# Side-chain replacements in a nanobody designed against maize PYRD

The target was the chloroplastic riboflavin biosynthesis protein PYRD of Zea mays, and the binder was a 122-residue nanobody (VHH).

Target sequence: PRLAAGALSGRCQAQAAGDLDDAHYMRRCVELARKAAGHTSPNPMVGCVIVRDGRVVGEGFHPKAGQPHAEVFALRDAGNLAENATAYVSLEPCNHYGRTPPCTEALINAKVKEVVVGMTDPNPIVASKGIEKLQGAGISVRVGVEEALCRKLNEAYIHRMLTGKAFATLRATLSMNGIITNQIGKGADQSGGYYSQLMKEYDGVIISSDLAKMSALPLSREAGTNQPLCIIIAQGESSRLHIPSLSQEHASRAIVLADSPVTVEPAGVEVAVFRQIDLESILQLLAQRGLCSVLVDFREAGESFASLLNDFQEDKLVQKVVVEVLPFWLASDGLSNLAFGGSQSFPLKNLELRDVNGSVLLEGYV

Starting nanobody: EVQLVESGGGLVQPGRSLTLSCAASGFTFSEYSYGWYRQAPGKQRELVAAIRSGSTLYADSVKGRFTISRDNAKNSIYLQMNSLRPEDTALYYCATKGYTYGSGKYTPLDYWGQGTQVTVSS

Modelled complex:
């Protein structure tokens, strides 16, 4: 052998060529789908790649709600080359009529030989209907290629379809010695930073009224982004709340959820009053308004804001936790950190980490 | 630059009340905690009360008599001192703890006011 055993280990576990090709094309579907991040809600993000004779002949993605699906764009791009080709799609093709014919009909009419599906549709009403239609037309269908990646791509959509509730992520920043900080890591909120990306990916962001009074409202700095709805929680607020970073022109970017009547400046900001504000009621309201995903941004959080999270594992109100750890040690002030997540201990699942501008970003599922 | 300016000190009789104020300005750093400290002649500086995002801590000697609060709109921290005793006589300091980022690293910072004198005497 030309190399040491370690070098052979890096190459010696051959995989079937078809499996590698499938994974490659499906990962491309996911890449294409991500181009529409922040634009498709309540629809899922979908990508499609048409392959003929080992070459990509067409590509497409669903660019936003109300526009054609990924398969339509990919078939248009491929033209006549779609005949006898393999179509890779990250989510099961639709099989219902709307303003346009279903994607199954488009694939059948294009005479594709085979369809490779990343995941079945999570909507129980339509699950497997698209696959069955294609198979009934004589098209070969394979399912489950890069399924985990395809499911993660649309985790909020899946959650909404299965539960009727918005997908919720809790985000916090800690010093290395565990003190919850009020600011995010340097550069995280700039273009390309993780916080800016989160603001692009989530339909709404829940913040405390203290944060709203003291700081610019969260936004994405990614180009062409639909900004998240800022949901401001005002508990124990007296008669007035001033949001200095919000102009009247942009009042629709925020909603205030309060436990008593409050006058908000600027004018035009919607106020909803609850007898009792709790996370479940917030998530139900947001789902009713069509939000599929919300981020709870735990900054400037007093005890009342923290209490929203006392039972966040109960009934699976929060699905995901994102923690940024900053690379410094803060002097003690004698106070314990605010407890959130109630009194129950539980493990996080599928823990991942990455380095972000000298900090560590930890991600895990409840 | 961050400035912390205390006010409200003075001479008072035992059993009476005072309110100390601390006006904070010039925030160019990330603060996470505010506190009131005091130093009596010949003694070490001691924590009187601390506040972080609505959570509070009090020294045992002042529990039930003193209350710390924060007004975010005015960037001000208050110490309400009731039932004052001669042993509360001290120079009272406002402090904040925070950090900043520069030159590729995070730097913890502590800022202190100049203090306001409280004298409790007949």
């Amino acid at each position: 052998p030309r190399l040491a055993a370690g070098a052979l280990s890096g190459r010696c576990q051959a995989q079937a060529a078809g499996d590698l090709d499938d994974a490659h094309y499906m990962r491309r579907c996911v890449e294409l789908a991500r181009k529409a991040a922040g634009h498709t809600s309540p629809n899922p993000m979908v990508g499609c790649v048409i392959v003929r004779d080992g070459r990509v002949v067409g590509e497409g993605f669903h660019p936003k709600a109300g526009q054609p699906h990924a398969e339509v764009f990919a078939l248009r791009d491929a033209g006549n080359l779609a005949e006898n080709a393999t179509a890779y799609v990250s989510l099961e093709p639709c099989n219902h009529y709307g303003r346009t014919p279903p994607c199954t009909e488009a694939l059948i009419n294009a005479k594709v030989k085979e369809v490779v599906v990343g995941m079945t549709d999570p909507n129980p009403i339509v699950a497997s209907k698209g696959i069955e239609k294609l198979q009934g037309a004589g098209i070969s269908v394979r399912v489950g290629v890069e399924e985990a990646l395809c499911r993660k791509l649309n985790e909020a959509y899946i959650h909404r379809m299965l539960t009727g509730k918005a997908f919720a992520t809790l985000r916090a920043t800690l010093s290395m010695n565990g003190i919850i900080t009020n600011q995010i890591g340097k550069g995280a909120d700039q273009s390309g930073g993780y916080y800016s990306q989160l603001m692009k990916e989530y339909d709404g962001v829940i913040i405390s009224s203290d944060l709203a009074k003291m700081s610019a409202l969260p936004l994405s700095r990614e180009a062409g982004t639909n900004q998240p709805l800022c949901i401001i929680i005002a508990q124990g607020e007296s008669s007035r709340l001033h949001i200095p970073s919000l102009s009247q022109e942009h009042a629709s970017r925020a909603i205030v959820l309060a436990d008593s009547p409050v006058t908000v400046e600027p004018a035009g900001v919607e106020v909803a009053v609850f007898r009792q504000i709790d996370l479940e009621s917030i998530l139900q309201l947001l789902a009713q308004r069509g939000l599929c995903s919300v981020l709870v941004d735990f900054r400037e959080a007093g005890e009342s804001f923290a209490s929203l999270l006392n039972d966040f594992q109960e009934d699976k109100l929060v699905q995901k936790v994102v923690v940024e750890v900053l690379p410094f040690w803060l002097a003690s002030d004698g106070l314990s950190n605010l407890a959130f997540g109630g009194s129950q201990s539980f493990p996080l699942k599928n823990l991942e980490l990455r380095d972000v501008n000298g900090s560590v970003l930890l991600e895990g599922y409840v | 630059e961050v400035q912390l300016v205390e006010s409200g000190g003075g001479l008072v009789q035992p059993g009476r009340s005072l309110t100390l104020s601390c006006a904070a300005s010039g925030f160019t750093f990330s603060e996470y905690s505010y506190g009131w400290y005091r130093q009596a002649p010949g003694k070490q500086r001691e924590l009187v009360a601390a506040i972080r995002s609505g959570s509070t801590l009090y020294a045992d000697s002042v529990k039930g008599r003193f209350t710390i609060s924060r007004d975010n709109a005015k960037n001000s921290i208050y110490l309400q001192m009731n039932s004052l005793r001669p042993e509360d006589t001290a120079l009272y300091y406002c402090a904040t703890k925070g950090y900043t980022y520069g030159s590729g690293k995070y730097t913890p910072l502590d800022y202190w006011g100049q203090g306001t004198q409280v004298t409790v005497s007949s």

The target site considered here comprised helical residues within V72–A78 and E105–A110, strand residues including R55–V57, and loops carrying P68, G79–E83 and R99–P102. It offered a mixture of nonpolar surface, polar side chains and backbone groups. Numbering runs sequentially along each chain, without an antibody scheme.

All structures and binding effects were computed, so experiments might tell a different story. Each step was compared with the baseline, the best design up to that point. The first baseline was the starting nanobody, which could not be placed reliably on the target.

## Step 1: R52→N and T100→Y

When the binder underwent R52→N in CDR2 and T100→Y in CDR3, two of its three recognition loops, its complex was predicted to form less readily, though with some doubt. A long cation became a short amide, and a small side chain became aromatic. Neither design had a dependable placement, so contacts offered no explanation. The baseline stayed.

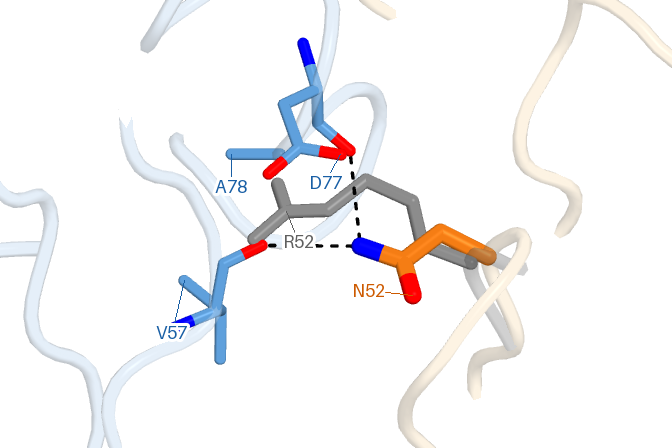
Binder R52→N near target V57, D77 and A78, with the old binder overlaid on the new pose, the old side chain gray, the new one orange and target residues blue. Each close-up shows one of several predicted models, with close polar atoms joined by dashes; the text follows the consensus of the predictions, so the two can differ.

## Step 2: R52→N, T100→S and T107→Y

R52→N was tried with T100→S and T107→Y in CDR3, and modelled binding probably dropped. Serine kept the hydroxyl at position 100, while tyrosine added bulk at 107. The binding geometry remained uncertain, and the replacements were discarded.

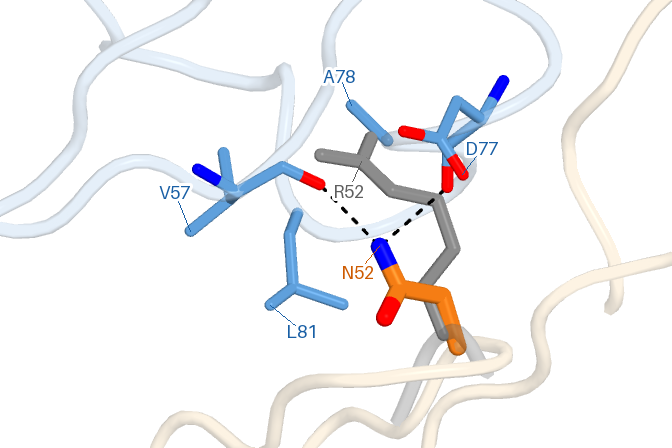
Binder R52→N, overlaid near target V57, D77, A78 and L81.

## Step 3: Y34→M, R52→N and T100→R

For Y34→M in CDR1 with R52→N and T100→R, predicted binding was probably lower. The set exchanged a ring for a flexible thioether and moved a positive charge from CDR2 to CDR3. No trustworthy interface emerged, and the starting design remained the baseline.

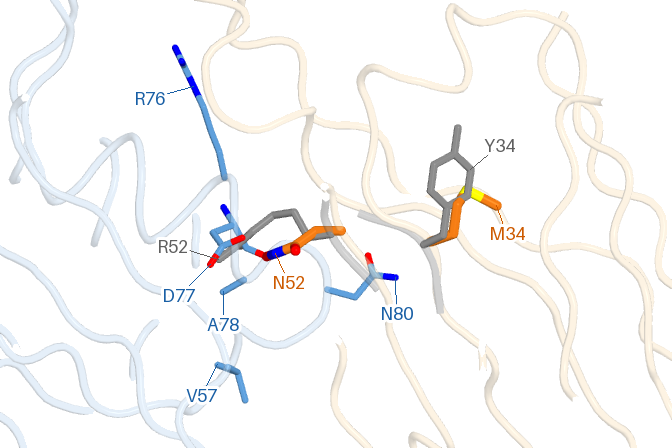
Binder R52→N and Y34→M, overlaid near target V57, R76, D77, A78 and N80.

## Step 4: Y32→L and R52→L

The pair under evaluation was Y32→L in CDR1 and R52→L in CDR2, and the predicted result was probably a looser binder than the baseline. Both leucines removed side-chain hydrogen-bonding groups, but without a settled orientation the cause could not be traced. Neither was kept.

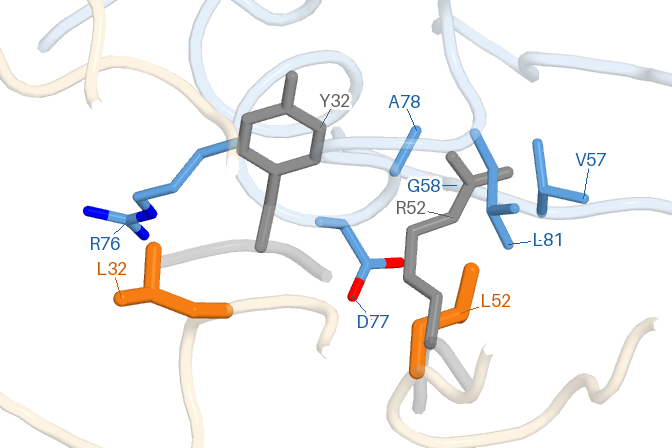
Binder R52→L and Y32→L, overlaid near target V57, G58, R76, D77, A78 and L81.

## Step 5: R52→N and S53→R

When the binder underwent R52→N and S53→R in CDR2, its complex was predicted to form far more readily. A defined interface appeared. Binder N52 hydrogen-bonded to the backbone of target V57, D77 and A78 and rested against target L81. A short amide, able to donate and accept hydrogen bonds, plausibly suited this exposed backbone.

Yet N52 had also been present in three unsuccessful variants, and binder R53 made no persistent target contact. The gain therefore belonged to the pair, with R53 perhaps acting indirectly. Both entered the baseline.

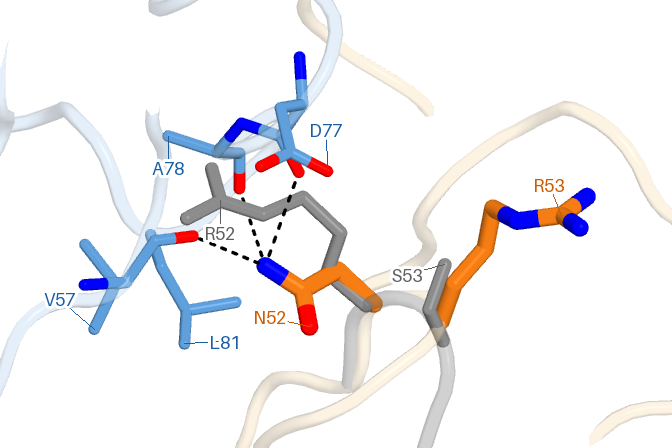
Binder R52→N and S53→R, overlaid near target V57, D77, A78 and L81.

## Step 6: Y34→M, R53→S and S103→E

Y34→M and the reversion R53→S were tried with S103→E in CDR3, and computed binding dropped sharply. In the baseline, binder Y34 had hydrogen-bonded through its backbone to target N80, while R53 and S103 had no lasting partners. The variant lost its defined placement, which those contacts did not explain, and was set aside.

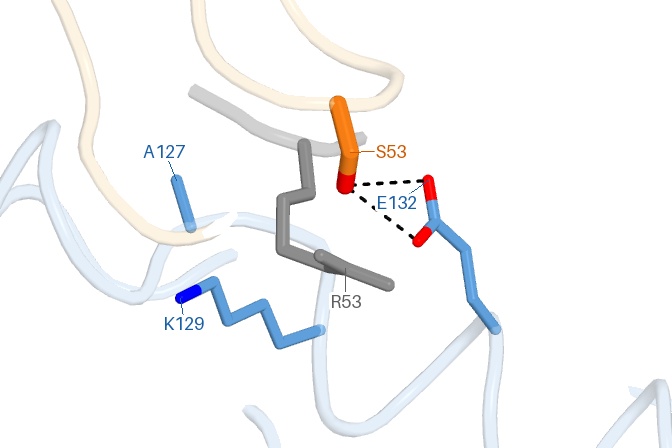
Binder R53→S, overlaid near target A127, K129 and E132.

## Step 7: R53→S, G98→P and T100→R

For R53→S with G98→P and T100→R in CDR3, predicted binding was far lower. Binder G98 and T100 had only grazed target G79 and R76, respectively, and afterward no reliable interface remained. Proline may have restricted the loop, or the new arginine may have been repelled by target R76, but neither effect was separable from the reversion. The baseline stood.

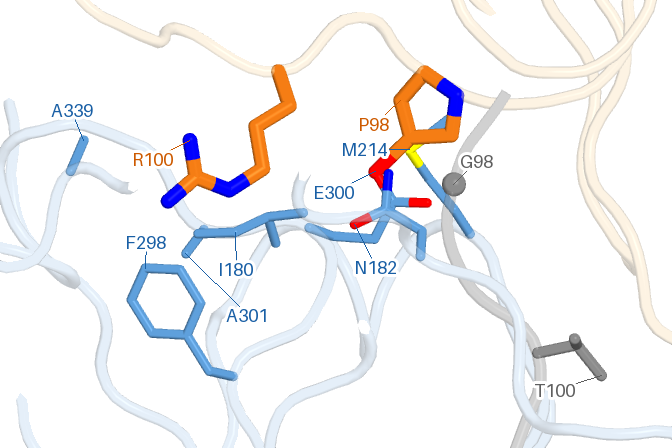
Binder T100→R and G98→P, overlaid near target I180, N182, M214, F298, E300, A301 and A339.

## Step 8: R53→S, T100→R and Y106→F

Evaluation of R53→S, T100→R and Y106→F gave a binder predicted to be far looser than the baseline. Binder Y106, in CDR3, had lain against target V72, T100 and P101 and hydrogen-bonded to the P101 backbone. Phenylalanine lacked the hydroxyl for such a bond, and the variant could not be placed with confidence.

The set was rejected. Steps 6 to 8 all removed R53, suggesting that it mattered, although none tested it alone.

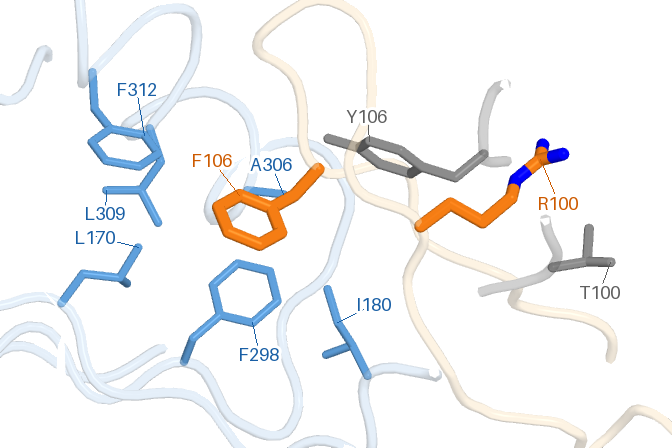
Binder Y106→F and T100→R, overlaid near target L170, I180, F298, A306, L309 and F312.

## Step 9: S103→G and G104→N

When CDR3 underwent S103→G and G104→N, the complex was expected to form about as readily as before. Position 103 still lacked a steady partner, and 104 traded a glancing contact with target T100 for similar ones with R99 and P101.

Elsewhere, binder L57 met target D53, and binder K97 and Y99 gained hydrogen bonds to the backbone of target N80 and A110, respectively. However, binder Y99 lost its packing against target R76, and binder Y106 lost its contact with target T100 and its bond to P101. These shifts apparently cancelled, and the baseline was retained.

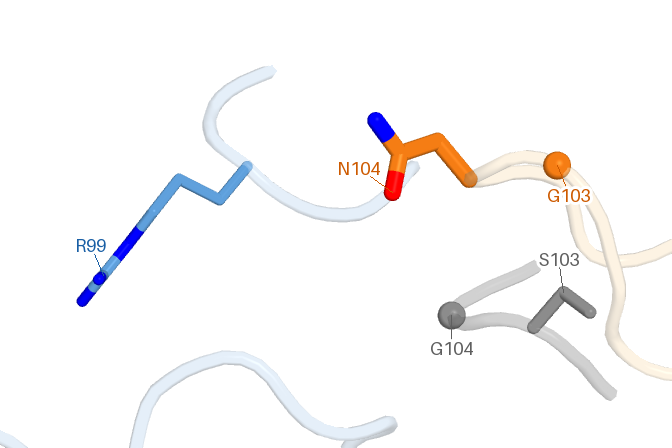
Binder G104→N and S103→G, overlaid near target R99.

## Step 10: G104→N

G104→N was tried alone, and modelled binding held about steady. The faint contact with target T100 disappeared, leaving the asparagine without a stable partner, while binder L57 again met target D53. The replacement seemed merely tolerated and was not adopted at this step.

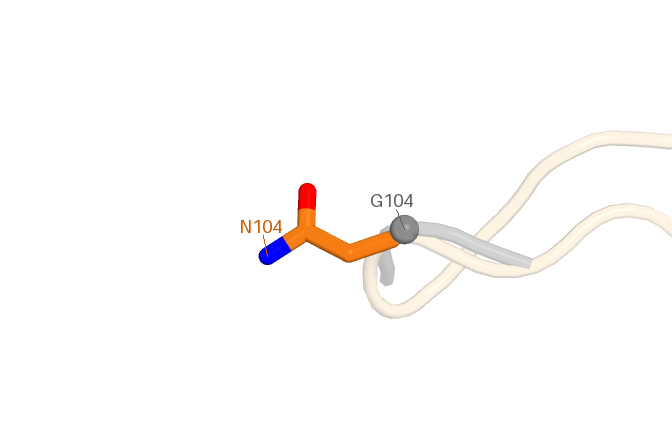
Binder G104→N, with no target residue close enough to draw.

## Step 11: G104→N and P108→Y

For G104→N with P108→Y in CDR3, predicted binding was higher. N104 again had no steady partner, but Y108 lay against target N109, where proline had made no lasting contact. Since G104→N alone had been neutral, the gain pointed to the tyrosine, at least in this background. Its broad ring probably extended the interface along the helix. Both replacements joined the baseline.

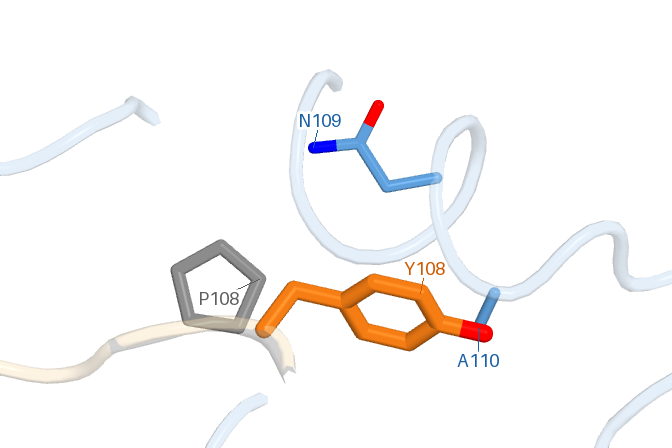
Binder P108→Y near target N109 and A110.

## Step 12: Y101→I and N104→S

The CDR3 pair Y101→I and N104→S was evaluated next, and the binder was predicted to be tighter than the baseline. Binder Y101 had contacted target P68 and F73. Isoleucine kept both and added V72 and R76, so its compact, branched shape may have fitted this largely nonpolar patch better. Binder S104 brushed target G66, P68, R99 and T100, where asparagine had held no steady contact. Both were carried forward, their separate contributions unknown.

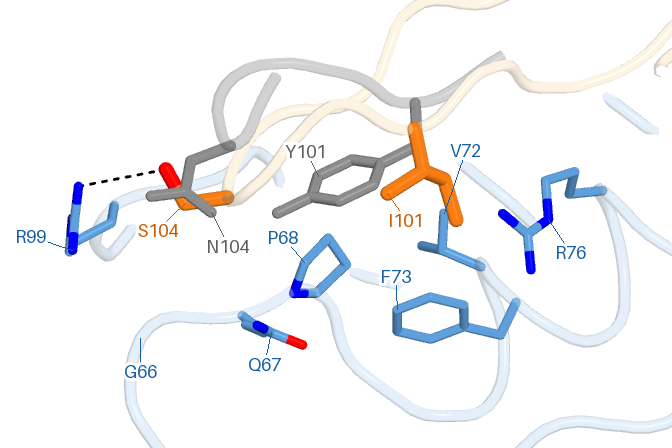
Binder Y101→I and N104→S near target G66, Q67, P68, V72, F73, R76 and R99.

## Step 13: T96→Y and I101→Y

When CDR3 underwent T96→Y and I101→Y, the complex was predicted to form far less readily. Binder T96 had lightly touched target N80, and I101 had covered the patch around target F73. The variant had no dependable placement. Because Y101 had been compatible with this interface earlier, crowding by Y96 was a plausible but unisolated cause. Neither replacement was kept.

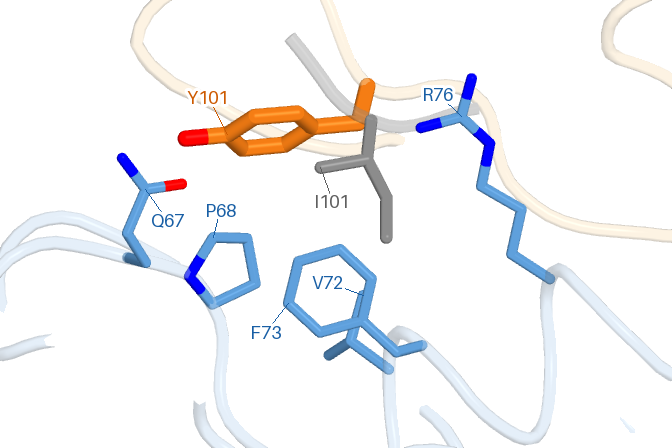
Binder I101→Y near target Q67, P68, V72, F73 and R76.

## Step 14: G35→Q

G35→Q was tried alone in CDR1, and computed binding fell steeply. Glycine had sat just within reach of target N80, whereas the glutamine variant had no settled orientation. The added side chain probably filled space needed by N80 or disturbed the binder's own packing. The baseline was unchanged.

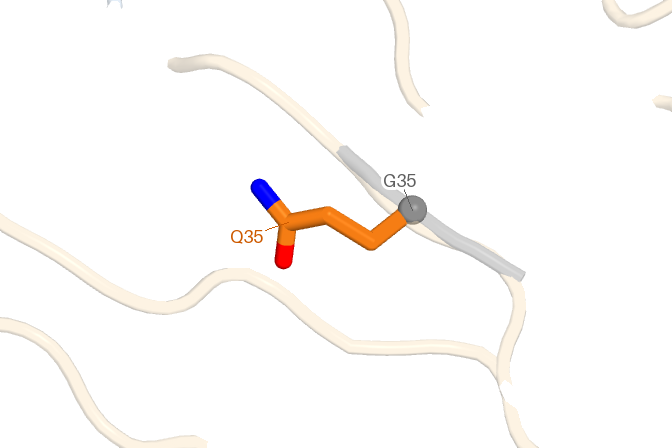
Binder G35→Q in overlay, with no target residue close enough to draw.

## The resulting design and the target's preferences

The best design came from step 12 and differed from the start by R52→N, S53→R, Y101→I, G104→S and P108→Y. Its predicted binding was far better than that of the start, with moderate confidence in the interface.

Final nanobody: EVQLVESGGGLVQPGRSLTLSCAASGFTFSEYSYGWYRQAPGKQRELVAAINRGSTLYADSVKGRFTISRDNAKNSIYLQMNSLRPEDTALYYCATKGYTIGSSKYTYLDYWGQGTQVTVSS

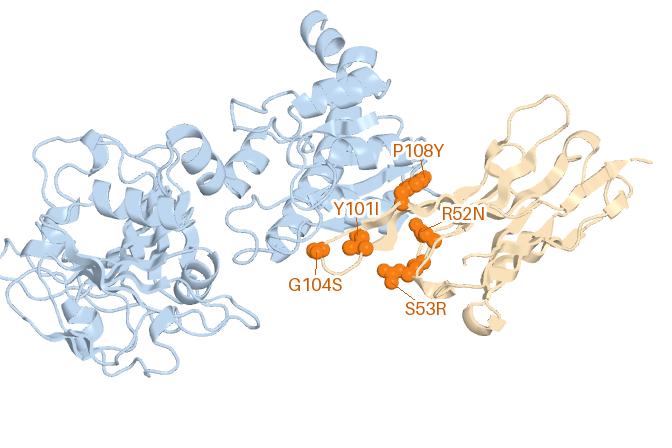
The whole final complex, with the target pale blue, the binder pale orange and side chains that differ from the start as orange spheres.

The predictions favored a close polar fit around target N80, which hydrogen-bonded to binder S33, framework Y37 and the backbones of Y34, A95 and K97. Nearby, binder A50 and L57 covered target L81, and binder K97 formed a salt bridge with target E83, despite lying near the like-charged target K111. In CDR2, they favored a short, backbone-binding amide at 52 together with arginine at 53.

In CDR3, the favored arrangement placed a branched hydrophobe at 101 against target P68, V72, F73 and R76, accompanied by a small serine at 104. Binder Y99 and Y106 combined packing with hydrogen bonds to the backbone of target A106 and P101, respectively, while a ring at binder 108 reached target N109.

The clearest thing to avoid was a long side chain in place of binder G35. Bulk at binder 96 and loss of R53 also appeared unfavorable, although that evidence came only from combined replacements.